Client: A tryptophan in a target loop stands out at this site. The target is OBody AM3L15, from Pyrobaculum aerophilum: VSPKKTHWTAEITPNLHGSEVVVAGWVAHLGDYGRVKIVKVSDREGGAAVPVYLERGKTPDHLFKVFAELSREDVVVIKGIVEAGWPVALDTGVEIFPSEIWILNKAKPLPID

The starting antibody Fv is: VH: EVQLVESGGGLVQPGGSLRLSCAASGFTSLRYAIHWVRQAPGKGLEWVGWIIDFIGKTDYADSVKGRFTISADTSKNTAYLQMNSLRAEDTAVYYCARQEGLRFYWGQGTLVTVSS VL: DIQMTQSPSSLSASVGDRVTITCRASQDINIRLAWYQQKPGKAPKLLIYSASRLESGVPSRFSGSGSGTDFTLTISSLQPEDFATYYCQQSYSTPLTFGQGTKVEIK

The predicted pose of the binder on its target:
Amino acid sequence: VSPKKTHWTAEITPNLHGSEVVVAGWVAHLGDYGRVKIVKVSDREGGAAVPVYLERGKTPDHLFKVFAELSREDVVVIKGIVEAGWPVALDTGVEIFPSEIWILNKAKPLPID
Amino acid sequence: EVQLVESGGGLVQPGGSLRLSCAASGFTSLRYAIHWVRQAPGKGLEWVGWIIDFIGKTDYADSVKGRFTISADTSKNTAYLQMNSLRAEDTAVYYCARQEGLRFYWGQGTLVTVSS
Amino acid sequence: DIQMTQSPSSLSASVGDRVTITCRASQDINIRLAWYQQKPGKAPKLLIYSASRLESGVPSRFSGSGSGTDFTLTISSLQPEDFATYYCQQSYSTPLTFGQGTKVEIK
Repeated sequence: VSPKKTHWTAEITPNLHGSEVVVAGWVAHLGDYGRVKIVKVSDREGGAAVPVYLERGKTPDHLFKVFAELSREDVVVIKGIVEAGWPVALDTGVEIFPSEIWILNKAKPLPID
Repeated sequence: EVQLVESGGGLVQPGGSLRLSCAASGFTSLRYAIHWVRQAPGKGLEWVGWIIDFIGKTDYADSVKGRFTISADTSKNTAYLQMNSLRAEDTAVYYCARQEGLRFYWGQGTLVTVSS
Repeated sequence: DIQMTQSPSSLSASVGDRVTITCRASQDINIRLAWYQQKPGKAPKLLIYSASRLESGVPSRFSGSGSGTDFTLTISSLQPEDFATYYCQQSYSTPLTFGQGTKVEIK
């Protein structure tokens, strides 16, 4: 059973650095840089998506299999630790280092992706 | 124990070139940025530029754009600052700083003197 | 570019004094501000990140406050080892910029 949401994505701010949070929303963006993977999660149209980073050697290995099954617009629940100050999160100032990723609903494939 | 060591500083004439290295050891994170920051004698700190190693994205201060290039060789855990068309005002101690999230690790610096 | 202006440029204080250094950004940077201490001949040392969060291993007499454009570093009870120059730095956008520095001299 997936964990219950604790925060809206807009509430994930640098003040939460070091805190465990659970966010729920859809996959707004996927980035694959080999040993580092990025999922951006949004829970409102027009709002900034919260980046979630998977890193080989630190992130539990099974989450990389979950990442491989993700598509944009999938509905997900992500549990993890908030980290502030990473350079690639300059637009939001925060990121989530995940311990759990749940796929609640698979979106239809995008026609031009 | 983590460590950053800069090397490659020295005396160079105006218009010359010099390549600085920033060798990292003991680090395990794959998500990091390398910053170059310089400090002219008796002056404050000036950010020179950065590279986000896992994406290769770089950016530079206006004072060095077009003359300086930052690169990295992940197989050697080393970042580089290539400095071309050097000017007297580039004289400074050059620091590399490795950013892993909120953690910053600094090297000891290497002196670059641009003088005829 | 975001300009960072520190005040004062230098100060002298006695051991035990409360010292306050301010930093103003030329535009809103939220809380993306860091404070550094630098001693002669040494690399800068991070003290405060995200405006108010104390870096691991930094004594609790150091504290930071502020958001938006106005930020303060406070040393609640100055110690002899606090003789140094202090810099603020914004991490809101590139180019990353530093204040001009505040030299703290211990009498």

Consultant: That is Trp86, near strands bearing Val36, Tyr53, Glu55 and Phe97. Residues marked VH or VL are the antibody's, numbered sequentially along each chain; all others are the target's. Every structure and binding change here is computed rather than measured.

Client: VH Arg31 in CDR-H1 packs against Val36, Tyr53, Trp86 and Phe97 and forms salt bridges with Glu55, Glu83 and Glu95. VH Leu102 in CDR-H3 touches His17, Ala84 and Gly85. Is VH Arg31Ile with Leu102Glu a predicted upgrade?

Consultant: No, a large predicted downgrade, with no reliable pose. Swapping a positive charge for a negative one near those glutamates may hurt, but the mutations cannot be separated.

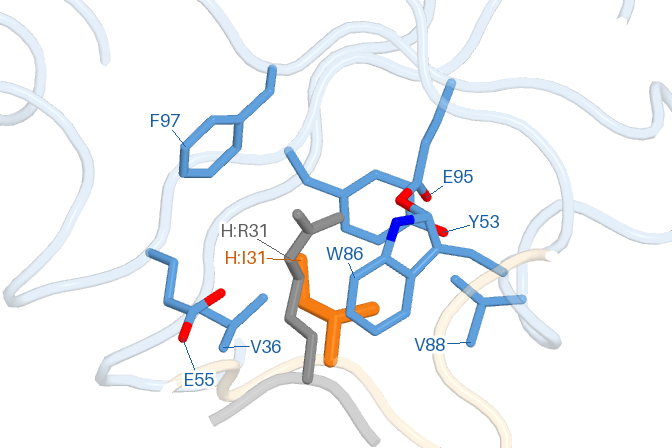
VH Arg31Ile overlaid on the parent's pose, old side chain gray and new orange, with target residues including Tyr53, Glu55 and Trp86 blue. Only one of the repeated predictions is pictured each time, with dashes for its possible hydrogen bonds; some don't hold up in repeat predictions, and the text doesn't count them.

Client: Next come VH Ser29Ile, VH Leu102Ile and VL Ser50Asn. VH Ser29 hydrogen-bonds to Glu55, while VL Ser50 grazes Ala84. Does predicted binding improve on the parent sequence?

Consultant: No, it declines sharply, and the placement is uncertain. Isoleucine cannot reproduce serine's hydrogen bond, which may contribute.

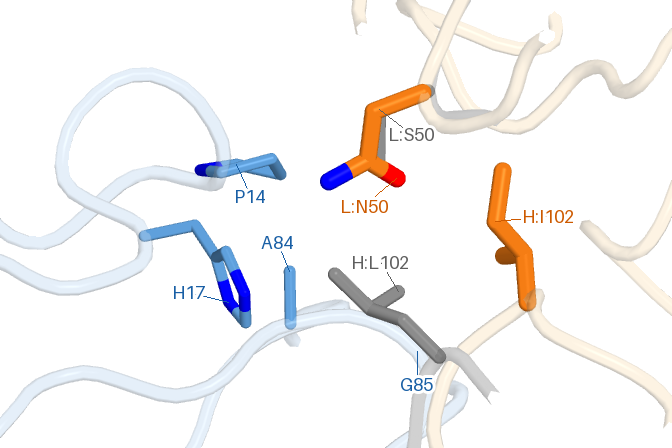
VH Leu102Ile and VL Ser50Asn overlaid on the parent's pose, near His17 and Ala84.

Client: Categorise VH Ser29Lys with VL Ser91Lys, replacing that Glu55 partner and a CDR-L3 serine without lasting contact.

Consultant: Affinity-reducing, in the prediction. No dependable pose shows which lysine is poorly accommodated.

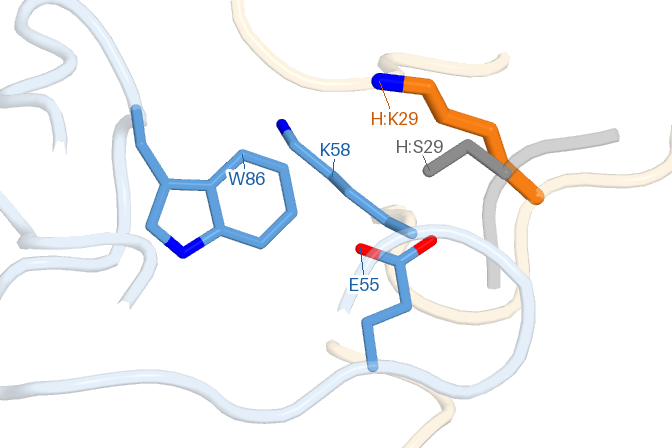
VH Ser29Lys with Glu55 and Lys58.

Client: Is VH Arg31Val, VH Gly101Leu and VL Arg53Met an upgrade? Besides the salt-bridging arginine, they replace a glycine skimming Ala84 through Trp86 and an arginine brushing Asn15 and His17.

Consultant: No, a large predicted downgrade without a settled pose. Leucine might crowd the Trp86 loop where glycine leaves room.

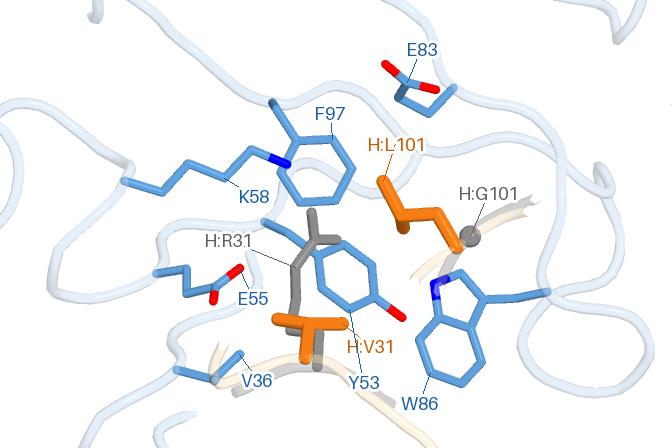
VH Arg31Val and Gly101Leu with Tyr53, Glu55 and Trp86.

Client: VL Arg32 in CDR-L1 hydrogen-bonds to Thr92's backbone. Does VL Arg32Tyr, with VH Ser29Asn beside Glu55, improve binding?

Consultant: No, predicted binding is on a par. Tyrosine lies against Pro14, Ala84, Gly85 and Gly93, bonding to Gly93's backbone, while asparagine only grazes Glu55. Gains and losses may cancel, and the parent sequence stays.

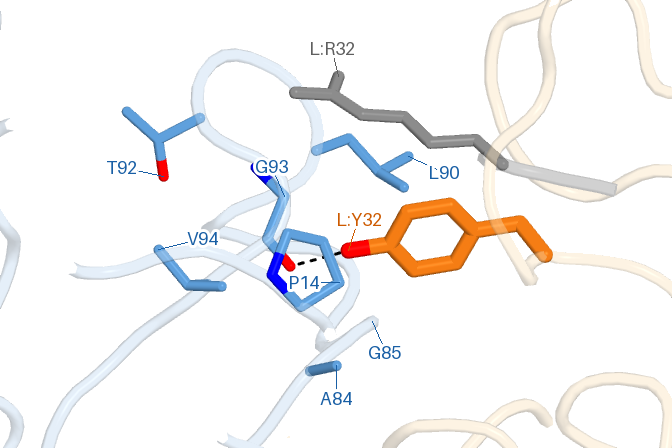
VL Arg32Tyr with Pro14, Ala84 and Gly93.

Client: Categorise VH Ser29Gln, VL Arg32Ser and VL Ser91Leu, changing the Glu55 and Thr92 partners and the non-contacting serine.

Consultant: Predicted to be affinity-reducing, with an unresolved pose. Serine is probably too short to replace arginine's reach, though any of these could be responsible.

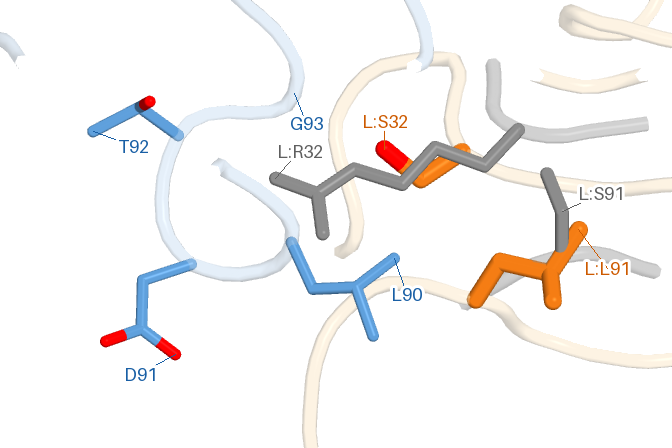
VL Arg32Ser and Ser91Leu with Leu90 and Thr92.

Client: VH Gln99 hydrogen-bonds to Gly85's backbone. Is VH Gln99Arg an upgrade alongside VL Arg32Phe and Arg53Ser, which replace the arginines near Thr92 and His17?

Consultant: No, a predicted downgrade, lacking a trustworthy pose. Disturbed backbone bonds are a possible cause: phenylalanine has no hydrogen-bonding group, and arginine's geometry differs from glutamine's.

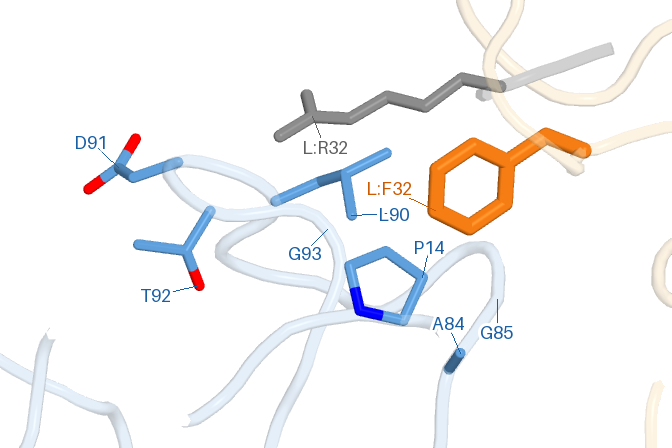
VL Arg32Phe with Pro14, Thr92 and Gly93.

Client: VH Leu30 rests on Arg35 and Glu55, its backbone bonding to Glu55. Does binding improve with VH Leu30Ile, VH Leu102Gly by Ala84, and VL Arg53Ser by His17?

Consultant: No, predicted binding declines, and no clear pose emerges. Isoleucine branches nearer the backbone and may fit differently, while glycine gives up side-chain packing.

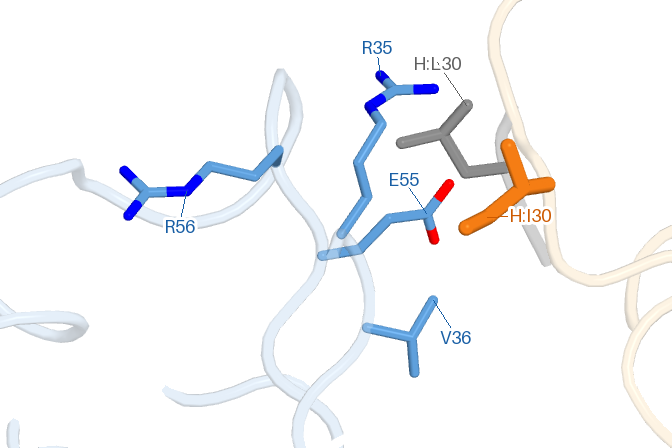
VH Leu30Ile with Arg35, Glu55 and Arg56.

Client: Categorise VH Ser29Asp, VH Leu102Tyr and VL Arg32Phe, at the contacts with Glu55, Ala84 and Thr92 respectively.

Consultant: Strongly affinity-reducing, as modelled, with no firm pose. Aspartate could repel Glu55, and the added rings might compete for space near Ala84.

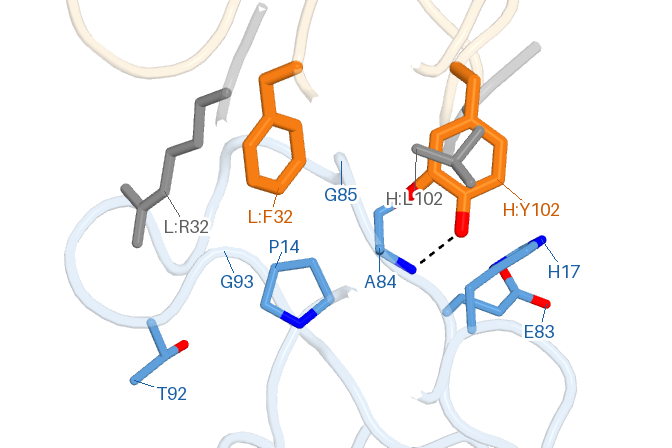
VL Arg32Phe and VH Leu102Tyr with Pro14, His17 and Ala84.

Client: Is VH Ser29Ala with VL Arg53Ser an upgrade, trimming the side chains that meet Glu55 and brush His17?

Consultant: No, a predicted sideways move. Alanine hardly reaches Glu55, serine makes no lasting contact, and VH Arg31 leaves Trp86. VH Ser29's hydrogen bond looks dispensable, so losing it probably does not explain the earlier declines.

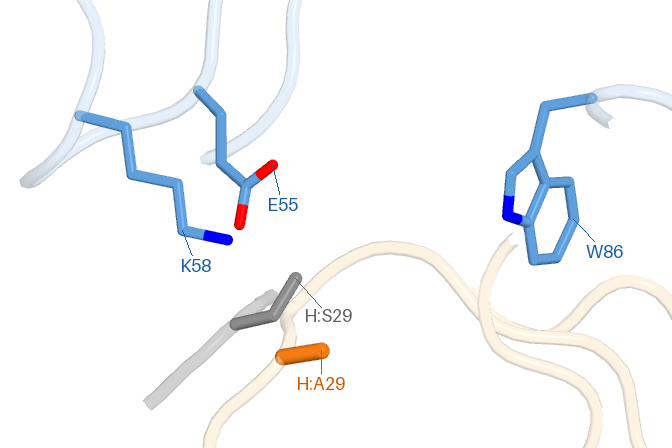
VH Ser29Ala with Glu55 and Lys58.

Client: Does binding improve with VH Arg31Ile, replacing the salt-bridging arginine, and VH Trp50Tyr, at a CDR-H2 position without steady contact?

Consultant: Yes, predicted binding improves, and this becomes the parent sequence. Isoleucine still packs on Val36, Tyr53, Glu55, Trp86 and Phe97, so this largely hydrophobic patch apparently needs no salt bridges. Tyrosine touches Val88 and bonds to its backbone. VH Leu30 gains Val36 and Arg56, while VH Phe54 loses Tyr53. The first round shared Arg31Ile, so the accompanying mutations evidently matter.

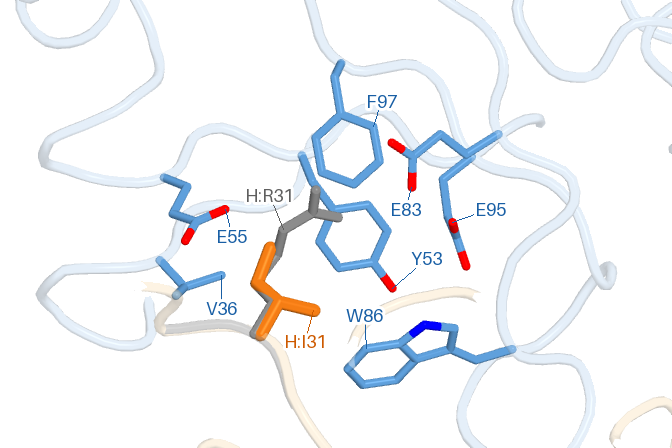
VH Arg31Ile with Val36, Tyr53, Glu55 and Phe97.

Client: Categorise VH Leu30Ile with Ile55Phe. The leucine now spans Arg35, Val36, Glu55 and Arg56, and VH Ile55 leans on Tyr33.

Consultant: Strongly affinity-reducing, by prediction, with the pose in doubt. Both variants carrying Leu30Ile fare worse, suggesting leucine's shape matters, though neither isolates it.

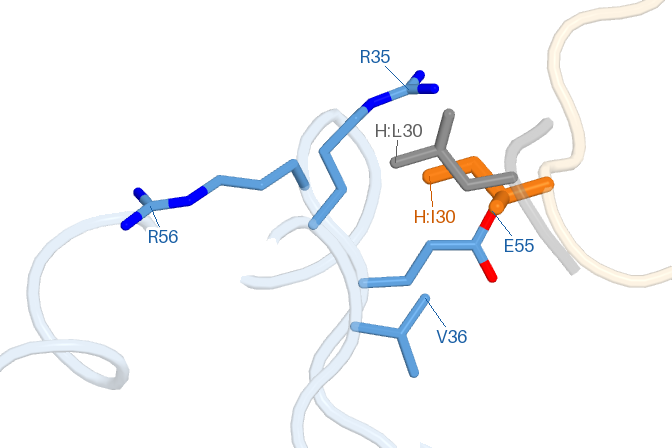
VH Leu30Ile with Arg35, Val36 and Arg56.

Client: In this parent sequence, VH Ser29 bonds to Lys58, VH Tyr32 brushes Trp86, and VH Ile52 packs on Ala89. Is VH Ser29Gly, Tyr32Lys and Ile52Arg an upgrade?

Consultant: No, a large predicted downgrade with no reliable placement. Long charged side chains may suit this nonpolar loop poorly.

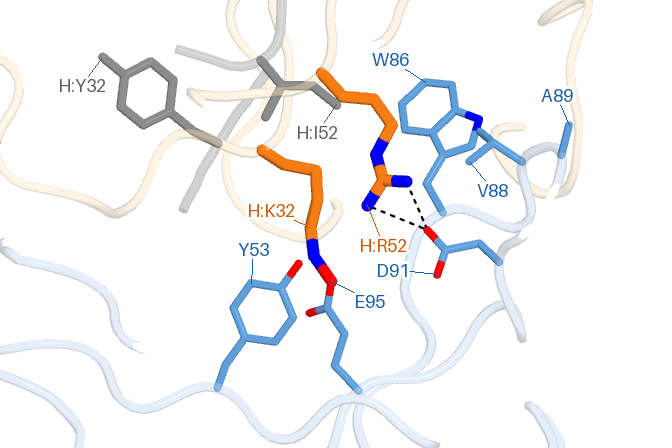
VH Ile52Arg and Tyr32Lys with Trp86, Val88 and Ala89.

Client: VH Gly101's backbone now bonds to Trp86, and VL Arg32 touches Pro87 and bonds to Gly93. Do VH Gly101Trp and VL Arg32Trp, with VH Ile52Val at Ala89, improve binding?

Consultant: No, predicted binding declines. VH Trp101 reaches Tyr53, Trp86, Glu95 and Phe97; VL Trp32 covers Pro14, Gly85, Pro87 and Gly93; valine keeps Ala89. VH Thr28's backbone bonds to Lys58, while VH Leu30 loses Arg56. The extra packing perhaps fails to repay the hydrogen bonds lost at both new tryptophans.

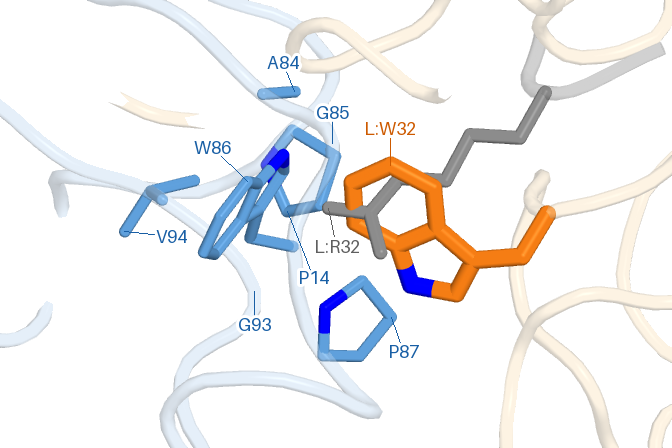
VL Arg32Trp with Pro14, Pro87 and Gly93.

Client: Categorise VH Ala33Val, VH Tyr50Trp and VL Thr94Arg. The alanine grazes Trp86, the tyrosine bonds to Val88, and the threonine packs on Val88.

Consultant: Affinity-reducing, in the model. Tryptophan packs on Val88 and Ala89 without tyrosine's hydrogen bond, arginine scarcely meets Val88, and valine has no steady contact. VH Phe104 and VL Ser91 gain Trp86, but the weakened hold on Val88 may outweigh that.

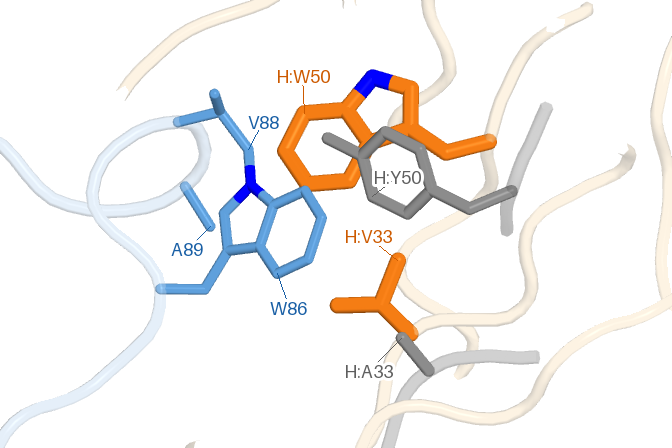
VH Tyr50Trp and Ala33Val with Trp86, Val88 and Ala89.

Client: Is VH Ile55Glu with VL Arg32Leu an upgrade, replacing the residue on Tyr33 and the one on Pro87 and Gly93?

Consultant: Yes, a predicted upgrade, and both mutations carry forward. Glutamate still packs on Tyr33, while leucine only skims Gly85 and Gly93. Their own contacts hardly explain the gain. VH Gln99 now packs on Pro87 and VH Leu102 on Gly85, so CDR-H3 may sit more snugly.

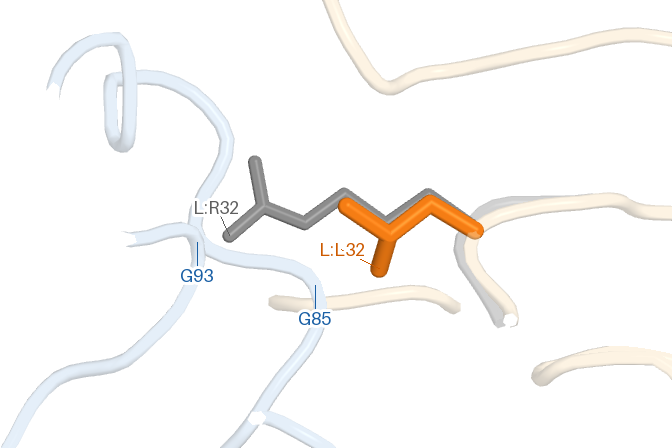
VL Arg32Leu with Gly85 and Gly93, the earlier binder overlaid on the new pose.

Client: Does binding improve with VH Ser29Arg, VH Leu102Ser and VL Tyr92Leu? The serine bonds to Lys58, the leucine rests on Ala84 and Gly85, and the tyrosine has no lasting contact.

Consultant: Yes, predicted binding improves, and all three are kept. Arginine forms salt bridges with Glu55 and Glu83, despite lying near positive Lys58. VH Ser102 bonds to Ala84's backbone through both side chain and backbone. VL Leu92 brushes Trp86, and VL Arg53 gains a bond to His17's backbone. These polar contacts plausibly help, though lysine at VH 29 fared worse in another combination, so charge alone is no guarantee.

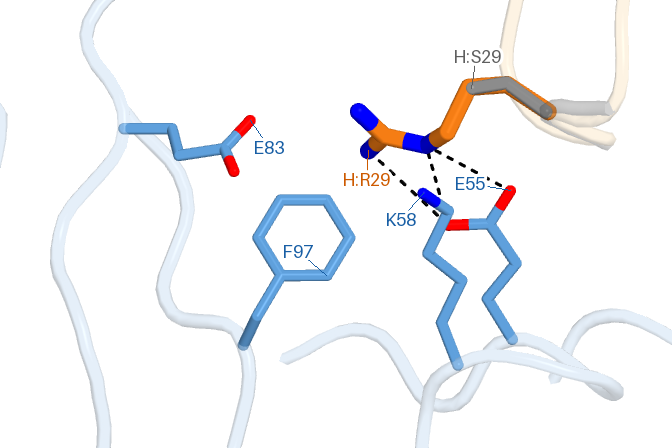
VH Ser29Arg with Glu55, Lys58 and Glu83.

Client: Which design is best overall?

Consultant: That last one, predicted to bind far better than the start, with a confidently modelled interface. It carries VH Ser29Arg, Arg31Ile, Trp50Tyr, Ile55Glu and Leu102Ser, plus VL Arg32Leu and Tyr92Leu: VH: EVQLVESGGGLVQPGGSLRLSCAASGFTRLIYAIHWVRQAPGKGLEWVGYIIDFEGKTDYADSVKGRFTISADTSKNTAYLQMNSLRAEDTAVYYCARQEGSRFYWGQGTLVTVSS VL: DIQMTQSPSSLSASVGDRVTITCRASQDINILLAWYQQKPGKAPKLLIYSASRLESGVPSRFSGSGSGTDFTLTISSLQPEDFATYYCQQSLSTPLTFGQGTKVEIK

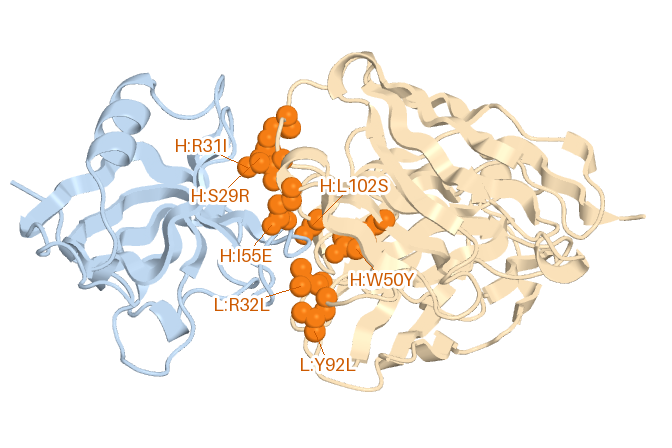
The final complex, target pale blue and binder pale orange, with changed side chains as orange spheres.

Client: What does this target want from a binder?

Consultant: The predictions favor hydrophobic packing bordered by well-placed polar groups. VH Leu30, Ile31 and Phe54 cover the patch around Val36, and VH Arg29 reaches Glu55 and Glu83. VH Tyr50, VH His35 and VL Thr94 end up against Trp86, with nonpolar VH Ile52 on Val88. A small hydrogen-bonding residue at VH 102 suits Ala84's backbone, while VL Asn30, Ile31 and Leu32 cover Pro14 and VL Arg53 meets His17.

They disfavor bulk at VH 101, isoleucine at VH 30, and long positive side chains at VH 52 or VL 94 beside Val88. Every round combines mutations, so these preferences remain inferences.